Biochemist: A phenylalanine sits next to the very end of this target, a bacterial DUF2288 domain-containing protein. How does our nanobody meet it?

The target is: MLPSKEELALTIDEADWSCLRAHLHRGGLILVDDSLDLADTAYKVAADNVEIIQQLVEDGMIGKPSDSKIRTWEEDQHKKFAMLIVSPYVLFQEKMPTFH

The starting nanobody is: AVQLQASGGGFVQPGGSLRLSCAASGFTESPRFEGWFRQAPGKEREFVSAISWRGVATYYADSVKGRFTISRDNSKNTVYLQMNSLRAEDTATYYCAAMVSNMEYDDDEEAFDYWGQGTQVTVSS

Predicted starting complex, target first:
Amino acid sequence: MLPSKEELALTIDEADWSCLRAHLHRGGLILVDDSLDLADTAYKVAADNVEIIQQLVEDGMIGKPSDSKIRTWEEDQHKKFAMLIVSPYVLFQEKMPTFH
Amino acid sequence: AVQLQASGGGFVQPGGSLRLSCAASGFTESPRFEGWFRQAPGKEREFVSAISWRGVATYYADSVKGRFTISRDNSKNTVYLQMNSLRAEDTATYYCAAMVSNMEYDDDEEAFDYWGQGTQVTVSS
């Protein structure tokens, strides 16, 4: 049975790049675009609809982080990310400032 | 070199409307967010609105919700701020800004890497 979006949201954890880097070499590390809700995206991944996932990749909404982003993150040990595991995938998203 | 050019400011009566534009050039990588801040004389610069690069996610300060609308035209590399129902307290210099790589989390203003010159909005009867 698929977890709900709300149940997935409760599993979101904070991570630094060193934690996420450990998953890069195993495959399955997925950067989620700033426009998307992480739990909603995780629900779509958990549903394993290949057409939906492929469309998100083609639109640039999910995918591997670029080498330039990785270099930037390697230099900033204090940067935090939101992380959500949908085995075997690890979805993550850059934290944004609170807009007041 | 990255450049942000704000335009569209002016003088308007209360209840009026203005549309601000921010044309951007020189990015080597798409920004994460673009947005607007404003500063009235004697006050701190404050957040007004932001939009994600893809134009799907939008954010507004509570003081402008329902009156201002942010939008993006990627073919022109331009962000717009439609300001309706303007009030005297909206009088300020409006600055557009872009967030490319946010290295800090503590302050809206510090998250933005690039800033435009600003355009003056004056709302007076």

Structural biologist: Numbering sequentially along each chain, that is target Phe99, and the binder surrounds it with residues including Phe33, Phe47, Tyr59, Met99 and Phe112. Nearby, CDR1 and CDR2 meet target Asp33, Asp34 and Ser35. All structures and binding outcomes here are predictions, with no measurements behind them.

Biochemist: Should I worry that editing binder Met103 to Asp might wreck binding?

Structural biologist: Binding is predicted to worsen. This CDR3 methionine rests against target Asp76, and the mutant cannot be placed reliably. Setting one carboxylate beside another plausibly costs both packing and charge compatibility.

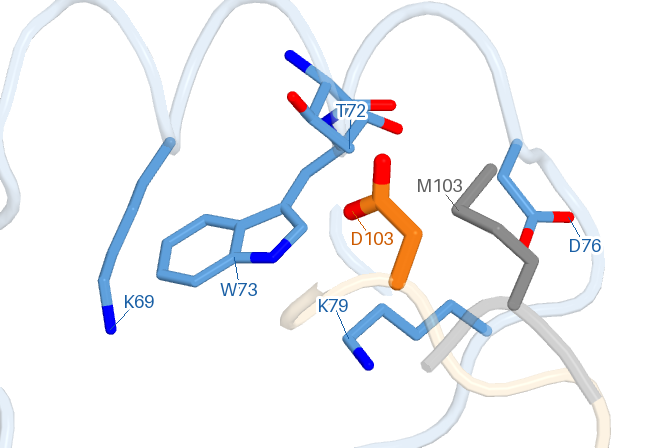
Met103 to Asp overlaid on the earlier pose, with the old side chain gray, the new one orange and target residues, including Asp76 and Lys79, blue. Only one of the repeated predictions is pictured each time, with dashes for its possible hydrogen bonds; a bond that most other predictions lack is treated as absent in the text.

Biochemist: Does Tyr105 to Phe make a better or a worse binder?

Structural biologist: A far worse one, by prediction. This CDR3 tyrosine has no consistent target contact, yet removing its hydroxyl leaves the binding mode uncertain. The contacts don't explain it.

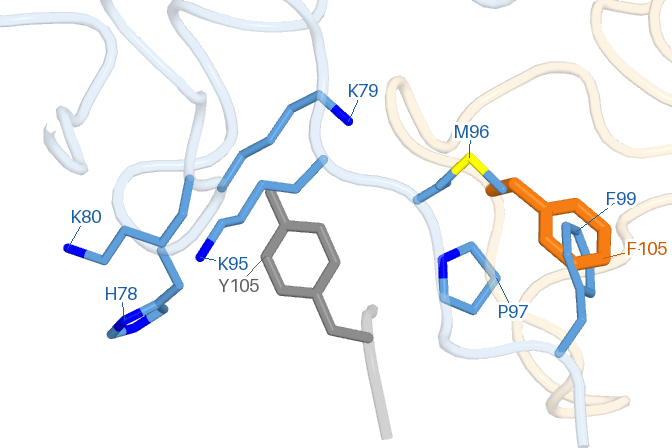
Tyr105 to Phe overlaid on the earlier pose, near target Lys80 and Lys95.

Biochemist: I need something at least as good as the running best. Does Val56 to Gly with Met103 to Asp clear that bar?

Structural biologist: Yes, it is predicted to surpass it, and both edits carry forward. In CDR2, Val56 leans on target Ser35, whereas Gly56 hydrogen-bonds to it through the backbone. Binder Arg54 also gains packing against target Asp33. Asp103 sits near the like charge of target Asp76 and is unfavorable alone, so glycine probably supplies the gain, perhaps by letting the loop settle closer.

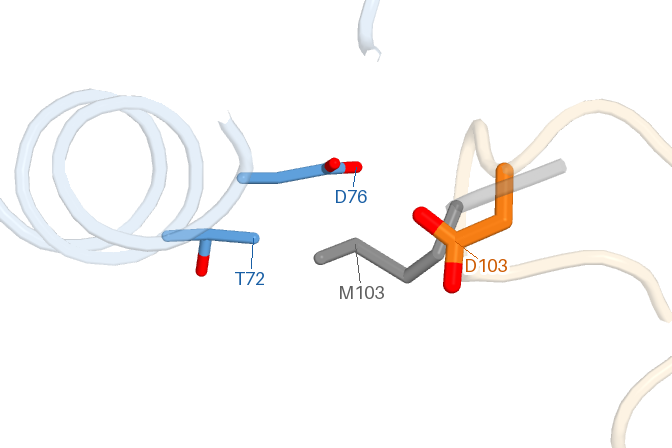
Met103 to Asp, beside target Thr72 and Asp76.

Biochemist: Would Tyr59 to Lys mature the affinity of that new running best?

Structural biologist: No, it sharply erodes predicted affinity. The CDR2 tyrosine lies against target Phe99, and with lysine no dependable complex emerges. A flexible, charged chain is probably a poor substitute for an aromatic face.

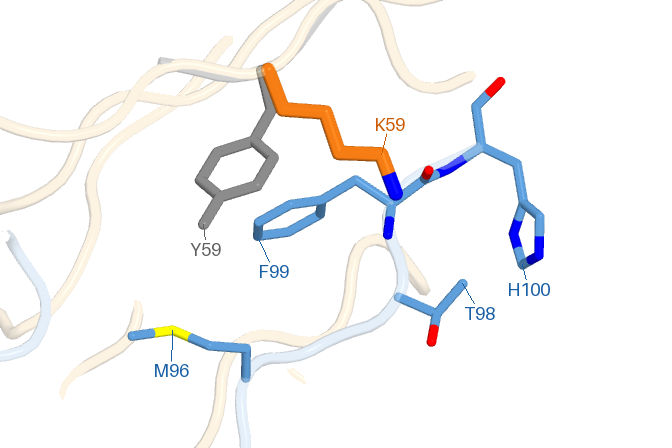
Tyr59 to Lys overlaid on the earlier pose, near target Met96 and Phe99.

Biochemist: Does the Ser52 to Asn mutant bind less or more avidly than the running best?

Structural biologist: Less avidly, as modelled. Ser52 in CDR2 hydrogen-bonds to target Ser35, while asparagine only grazes target Asp34 and Ser35. The longer amide seems unable to reproduce the hydroxyl's geometry.

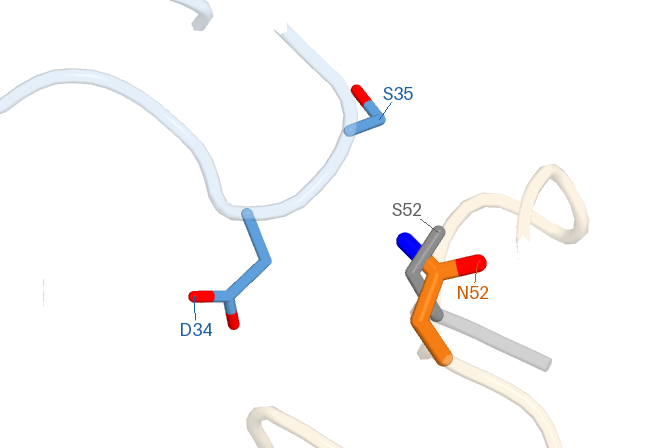
Ser52 to Asn, beside target Asp34 and Ser35.

Biochemist: Is Glu29 to Gln with Gly56 to Tyr a gain-of-binding mutant?

Structural biologist: No, the computed loss is large. Glu29 in CDR1 hydrogen-bonds to target Ser68, and Gly56 to target Ser35, but the mutant's placement is unclear. Tyrosine may crowd CDR2, though the effects of the two edits cannot be separated.

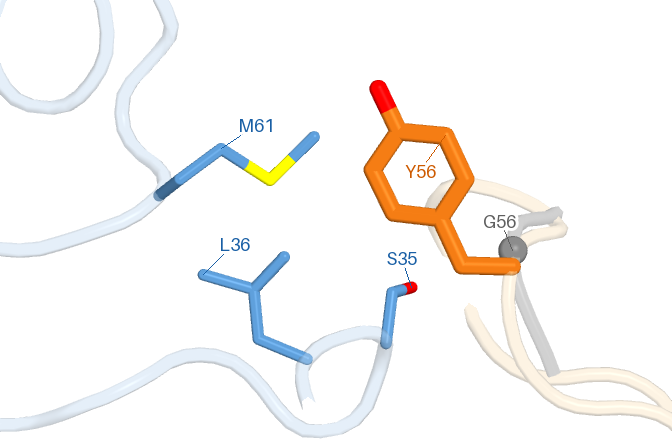
Gly56 to Tyr overlaid on the earlier pose, near target Ser35, Leu36 and Met61.

Biochemist: I'm worried Arg32 to Leu might damage binding. Should I be?

Structural biologist: Yes, binding is predicted to worsen greatly. Although close to target Lys79, this CDR1 arginine forms salt bridges with target Asp34 and Glu94 and hydrogen-bonds to the backbone of target Lys95. Leucine can make none of those bonds, which likely explains why the mutant finds no convincing fit.

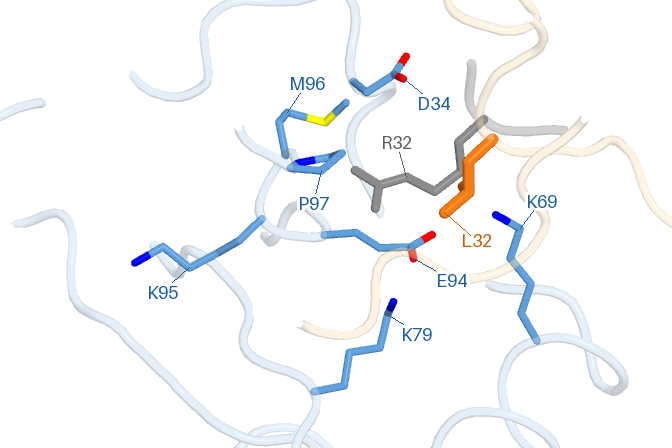
Arg32 to Leu, among target Asp34, Lys79, Glu94 and Lys95.

Biochemist: How would you assess Ser52 to Glu, better binder or worse?

Structural biologist: Much worse in the prediction, with no trustworthy bound arrangement. The hydroxyl that bonds to target Ser35 gives way to a longer, negative side chain, which target Asp34 may well repel.

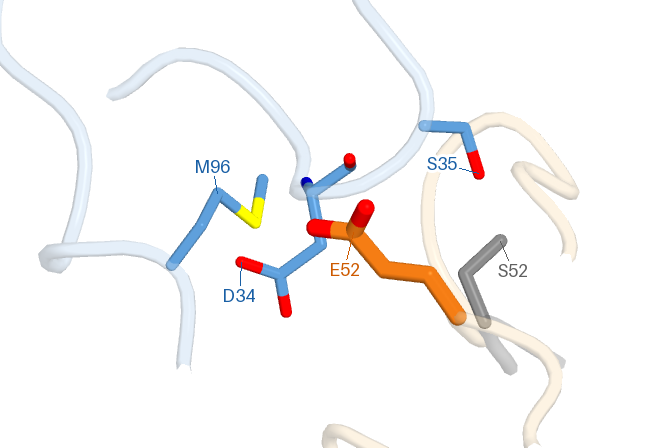
Ser52 to Glu overlaid on the earlier pose, near target Asp34 and Ser35.

Biochemist: Does Glu29 to Ser with Met99 to His at least match the running best?

Structural biologist: No, it is predicted to fall far short. Glu29 bonds to target Ser68, and binder Met99, in CDR3, nestles against target Pro97 and Phe99. The mutant's contacts are uncertain. A polar, rigid imidazole may suit that greasy patch poorly, but either edit could be responsible.

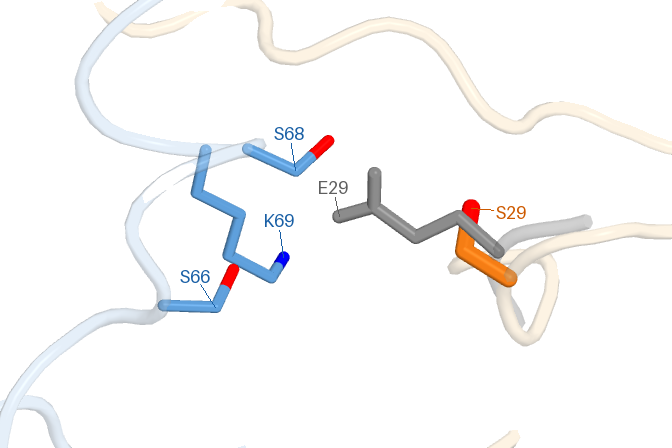
Glu29 to Ser overlaid on the earlier pose, near target Ser66, Ser68 and Lys69.

Biochemist: Would Phe112 to Glu count as affinity-maturing?

Structural biologist: No, modelled affinity drops steeply. Phe112 in CDR3 helps enclose target Phe99, and the mutant has no well-defined position on the target. Burying a carboxylate against that ring would presumably cost its hydration with little in return.

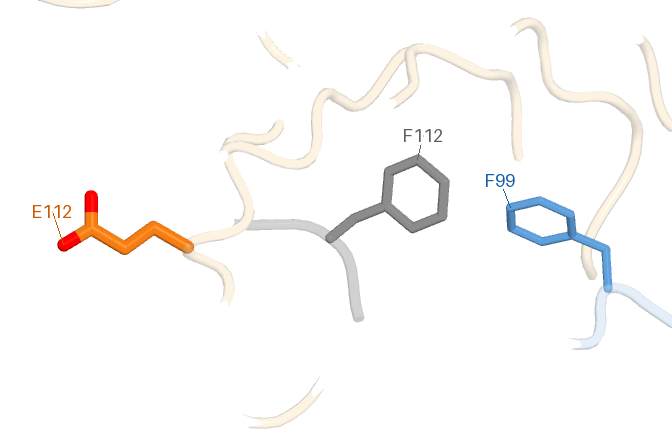
Phe112 to Glu overlaid on the earlier pose, beside target Phe99.

Biochemist: Would the Gly56 to Leu mutant hold the target more or less avidly?

Structural biologist: Far less avidly, the prediction says. Glycine's backbone bonds to target Ser35, while leucine yields no reliable complex. That fits the idea that this loop needs glycine's small size or backbone freedom.

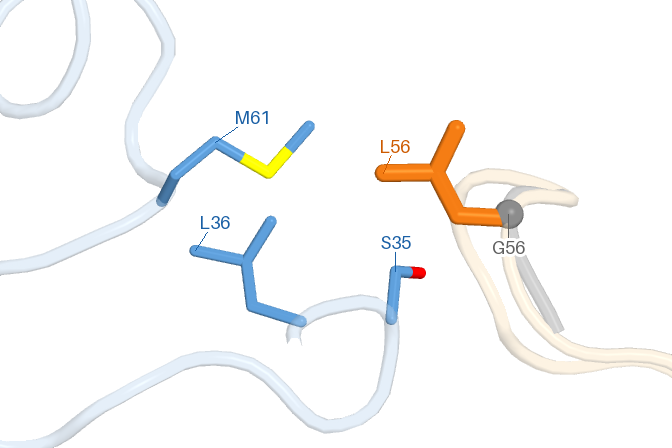
Gly56 to Leu overlaid on the earlier pose, near target Ser35, Leu36 and Met61.

Biochemist: Does Ser52 to Thr gain binding?

Structural biologist: No, it is expected to lose a great deal. Threonine keeps a hydroxyl that could in principle bond to target Ser35, yet the binding mode becomes doubtful. Since asparagine and glutamate also fare poorly, I infer that even an extra methyl lacks room.

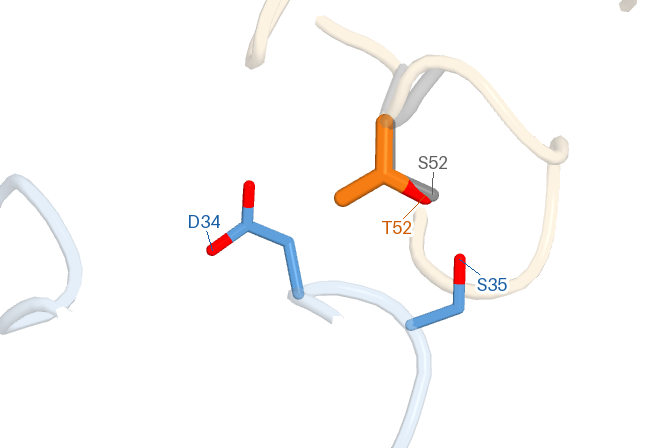
Ser52 to Thr overlaid on the earlier pose, near target Asp34 and Ser35.

Biochemist: Is there reason to worry about Arg54 to Lys?

Structural biologist: Yes, predicted binding is much weaker. This CDR2 arginine forms a salt bridge with target Asp33, lies along target Gly60 and Met61, and hydrogen-bonds to the backbone of target Asp59. Lysine keeps the charge but gives no credible placement, suggesting that the flat guanidinium's reach and hydrogen bonding matter.

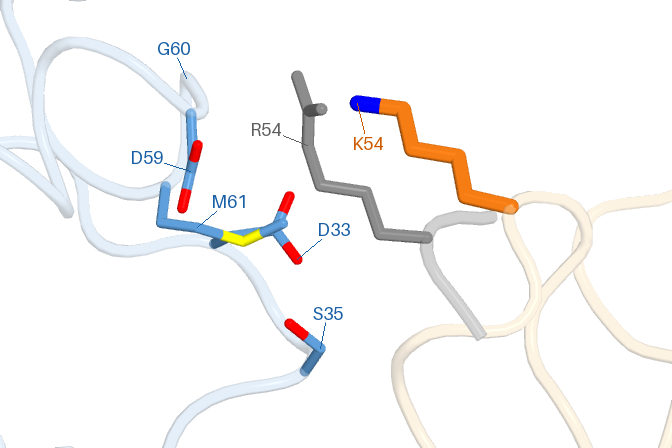
Arg54 to Lys, among target Asp33, Asp59, Gly60 and Met61.

Biochemist: Does Glu104 to Val turn this into a better or a worse binder?

Structural biologist: A better one, by prediction, and it becomes the running best. Position 104 in CDR3 hardly engages the target: glutamate brushes its Lys80, valine its Pro97. The neighbors gain, though. Binder Asp103 now packs against target Asp76 and His78, and binder Tyr105 hydrogen-bonds to the backbone of target Lys80, while binder Glu29 loses its bond to target Ser68. Valine may reshape this very acidic loop or ease repulsion within it.

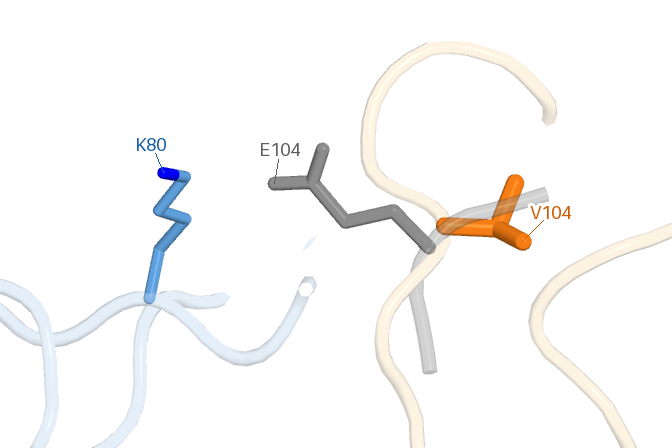
Glu104 to Val, near target Lys80.

Biochemist: With Val104 carried forward, does Asp103 to Leu clear the bar?

Structural biologist: No, its computed binding falls short. Leucine removes the like-charge pairing with target Asp76 and still touches that residue, but loses target His78. In this loop, aspartate's fit apparently outweighs the repulsion.

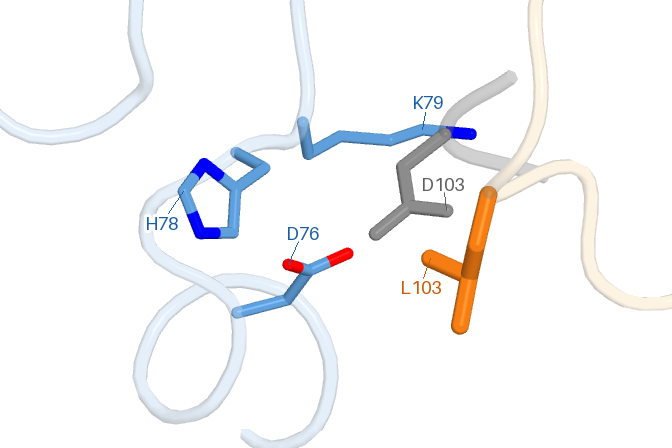
Asp103 to Leu, beside target Asp76, His78 and Lys79.

Biochemist: Would Phe33 to Tyr with Tyr105 to Leu mature affinity?

Structural biologist: No, expected affinity erodes severely. Binder Phe33 in CDR1 contacts target Asp34, Met96 and Phe99; tyrosine keeps Asp34 but trades the others for Pro97. Tyr105 bonds to target Lys80 and lies against it and Lys95, whereas leucine makes no lasting contact. Binder Ser52 also lets go of target Asp34 and Ser35, and binder Arg32 of the target's Glu94 backbone. A new salt bridge from binder Asp103 to target Lys79 seems not to compensate. Neither edit can be blamed alone.

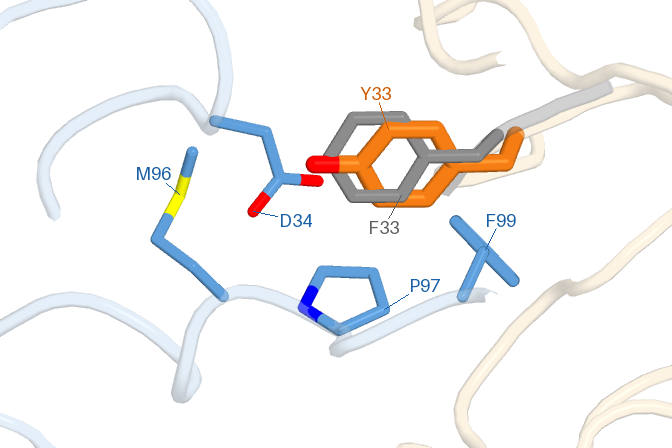
Phe33 to Tyr, among target Asp34, Met96, Pro97 and Phe99.

Biochemist: Does Gly56 to Ala with Asp103 to Leu bind less or more avidly than the running best?

Structural biologist: Much less avidly, as predicted. Alanine merely skims target Ser35, without glycine's backbone bond, and Leu103 again keeps target Asp76 but not His78. Binder Ser52 loses target Asp34 and Ser35, and binder Asn102 loses its backbone bond to target Lys79. Leu103 alone costs less, so even a methyl at position 56 appears to disturb CDR2.

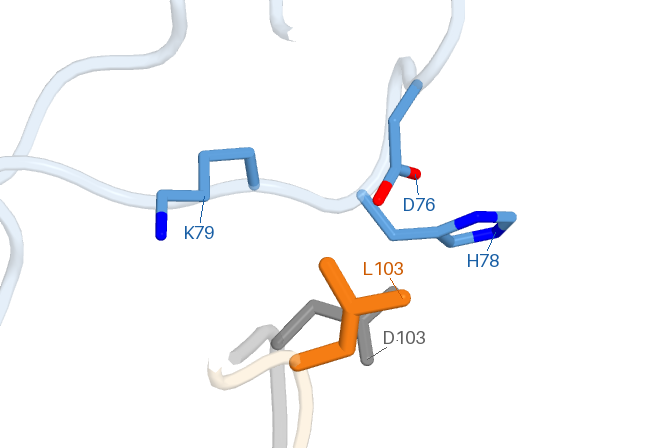
Asp103 to Leu in the double mutant, beside target Asp76, His78 and Lys79.

Biochemist: Which design is best overall?

Structural biologist: The one carrying Val56 to Gly, Met103 to Asp and Glu104 to Val. It is predicted to bind far better than the start, with moderate confidence in the modelled interface.

Its sequence is: AVQLQASGGGFVQPGGSLRLSCAASGFTESPRFEGWFRQAPGKEREFVSAISWRGGATYYADSVKGRFTISRDNSKNTVYLQMNSLRAEDTATYYCAAMVSNDVYDDDEEAFDYWGQGTQVTVSS

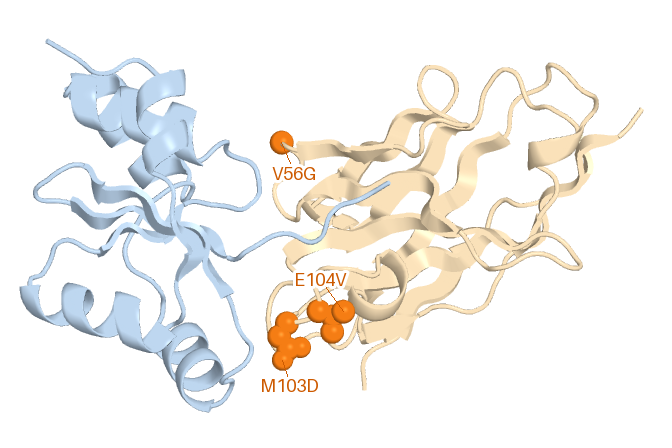
The whole final complex, with the target pale blue, the binder pale orange and side chains that differ from the start as orange spheres.

Biochemist: So what does this target want from a binder?

Structural biologist: The predictions favor an aromatic and hydrophobic enclosure for target Phe99, built from binder Phe33, Phe47, Ala50, Tyr59, Met99 and Phe112. They favor arginines at binder positions 32 and 54, pairing with the target's carboxylates and backbone. Against target Ser35 they prefer very small residues, Ser52 and Gly56. In CDR3 they favor Tyr105, valine over glutamate at 104 and, alongside that valine, aspartate over leucine at 103.

They disfavor charge at binder positions 59 and 112, added bulk at 52 or 56, and even such conservative swaps as lysine at 54 or phenylalanine at 105.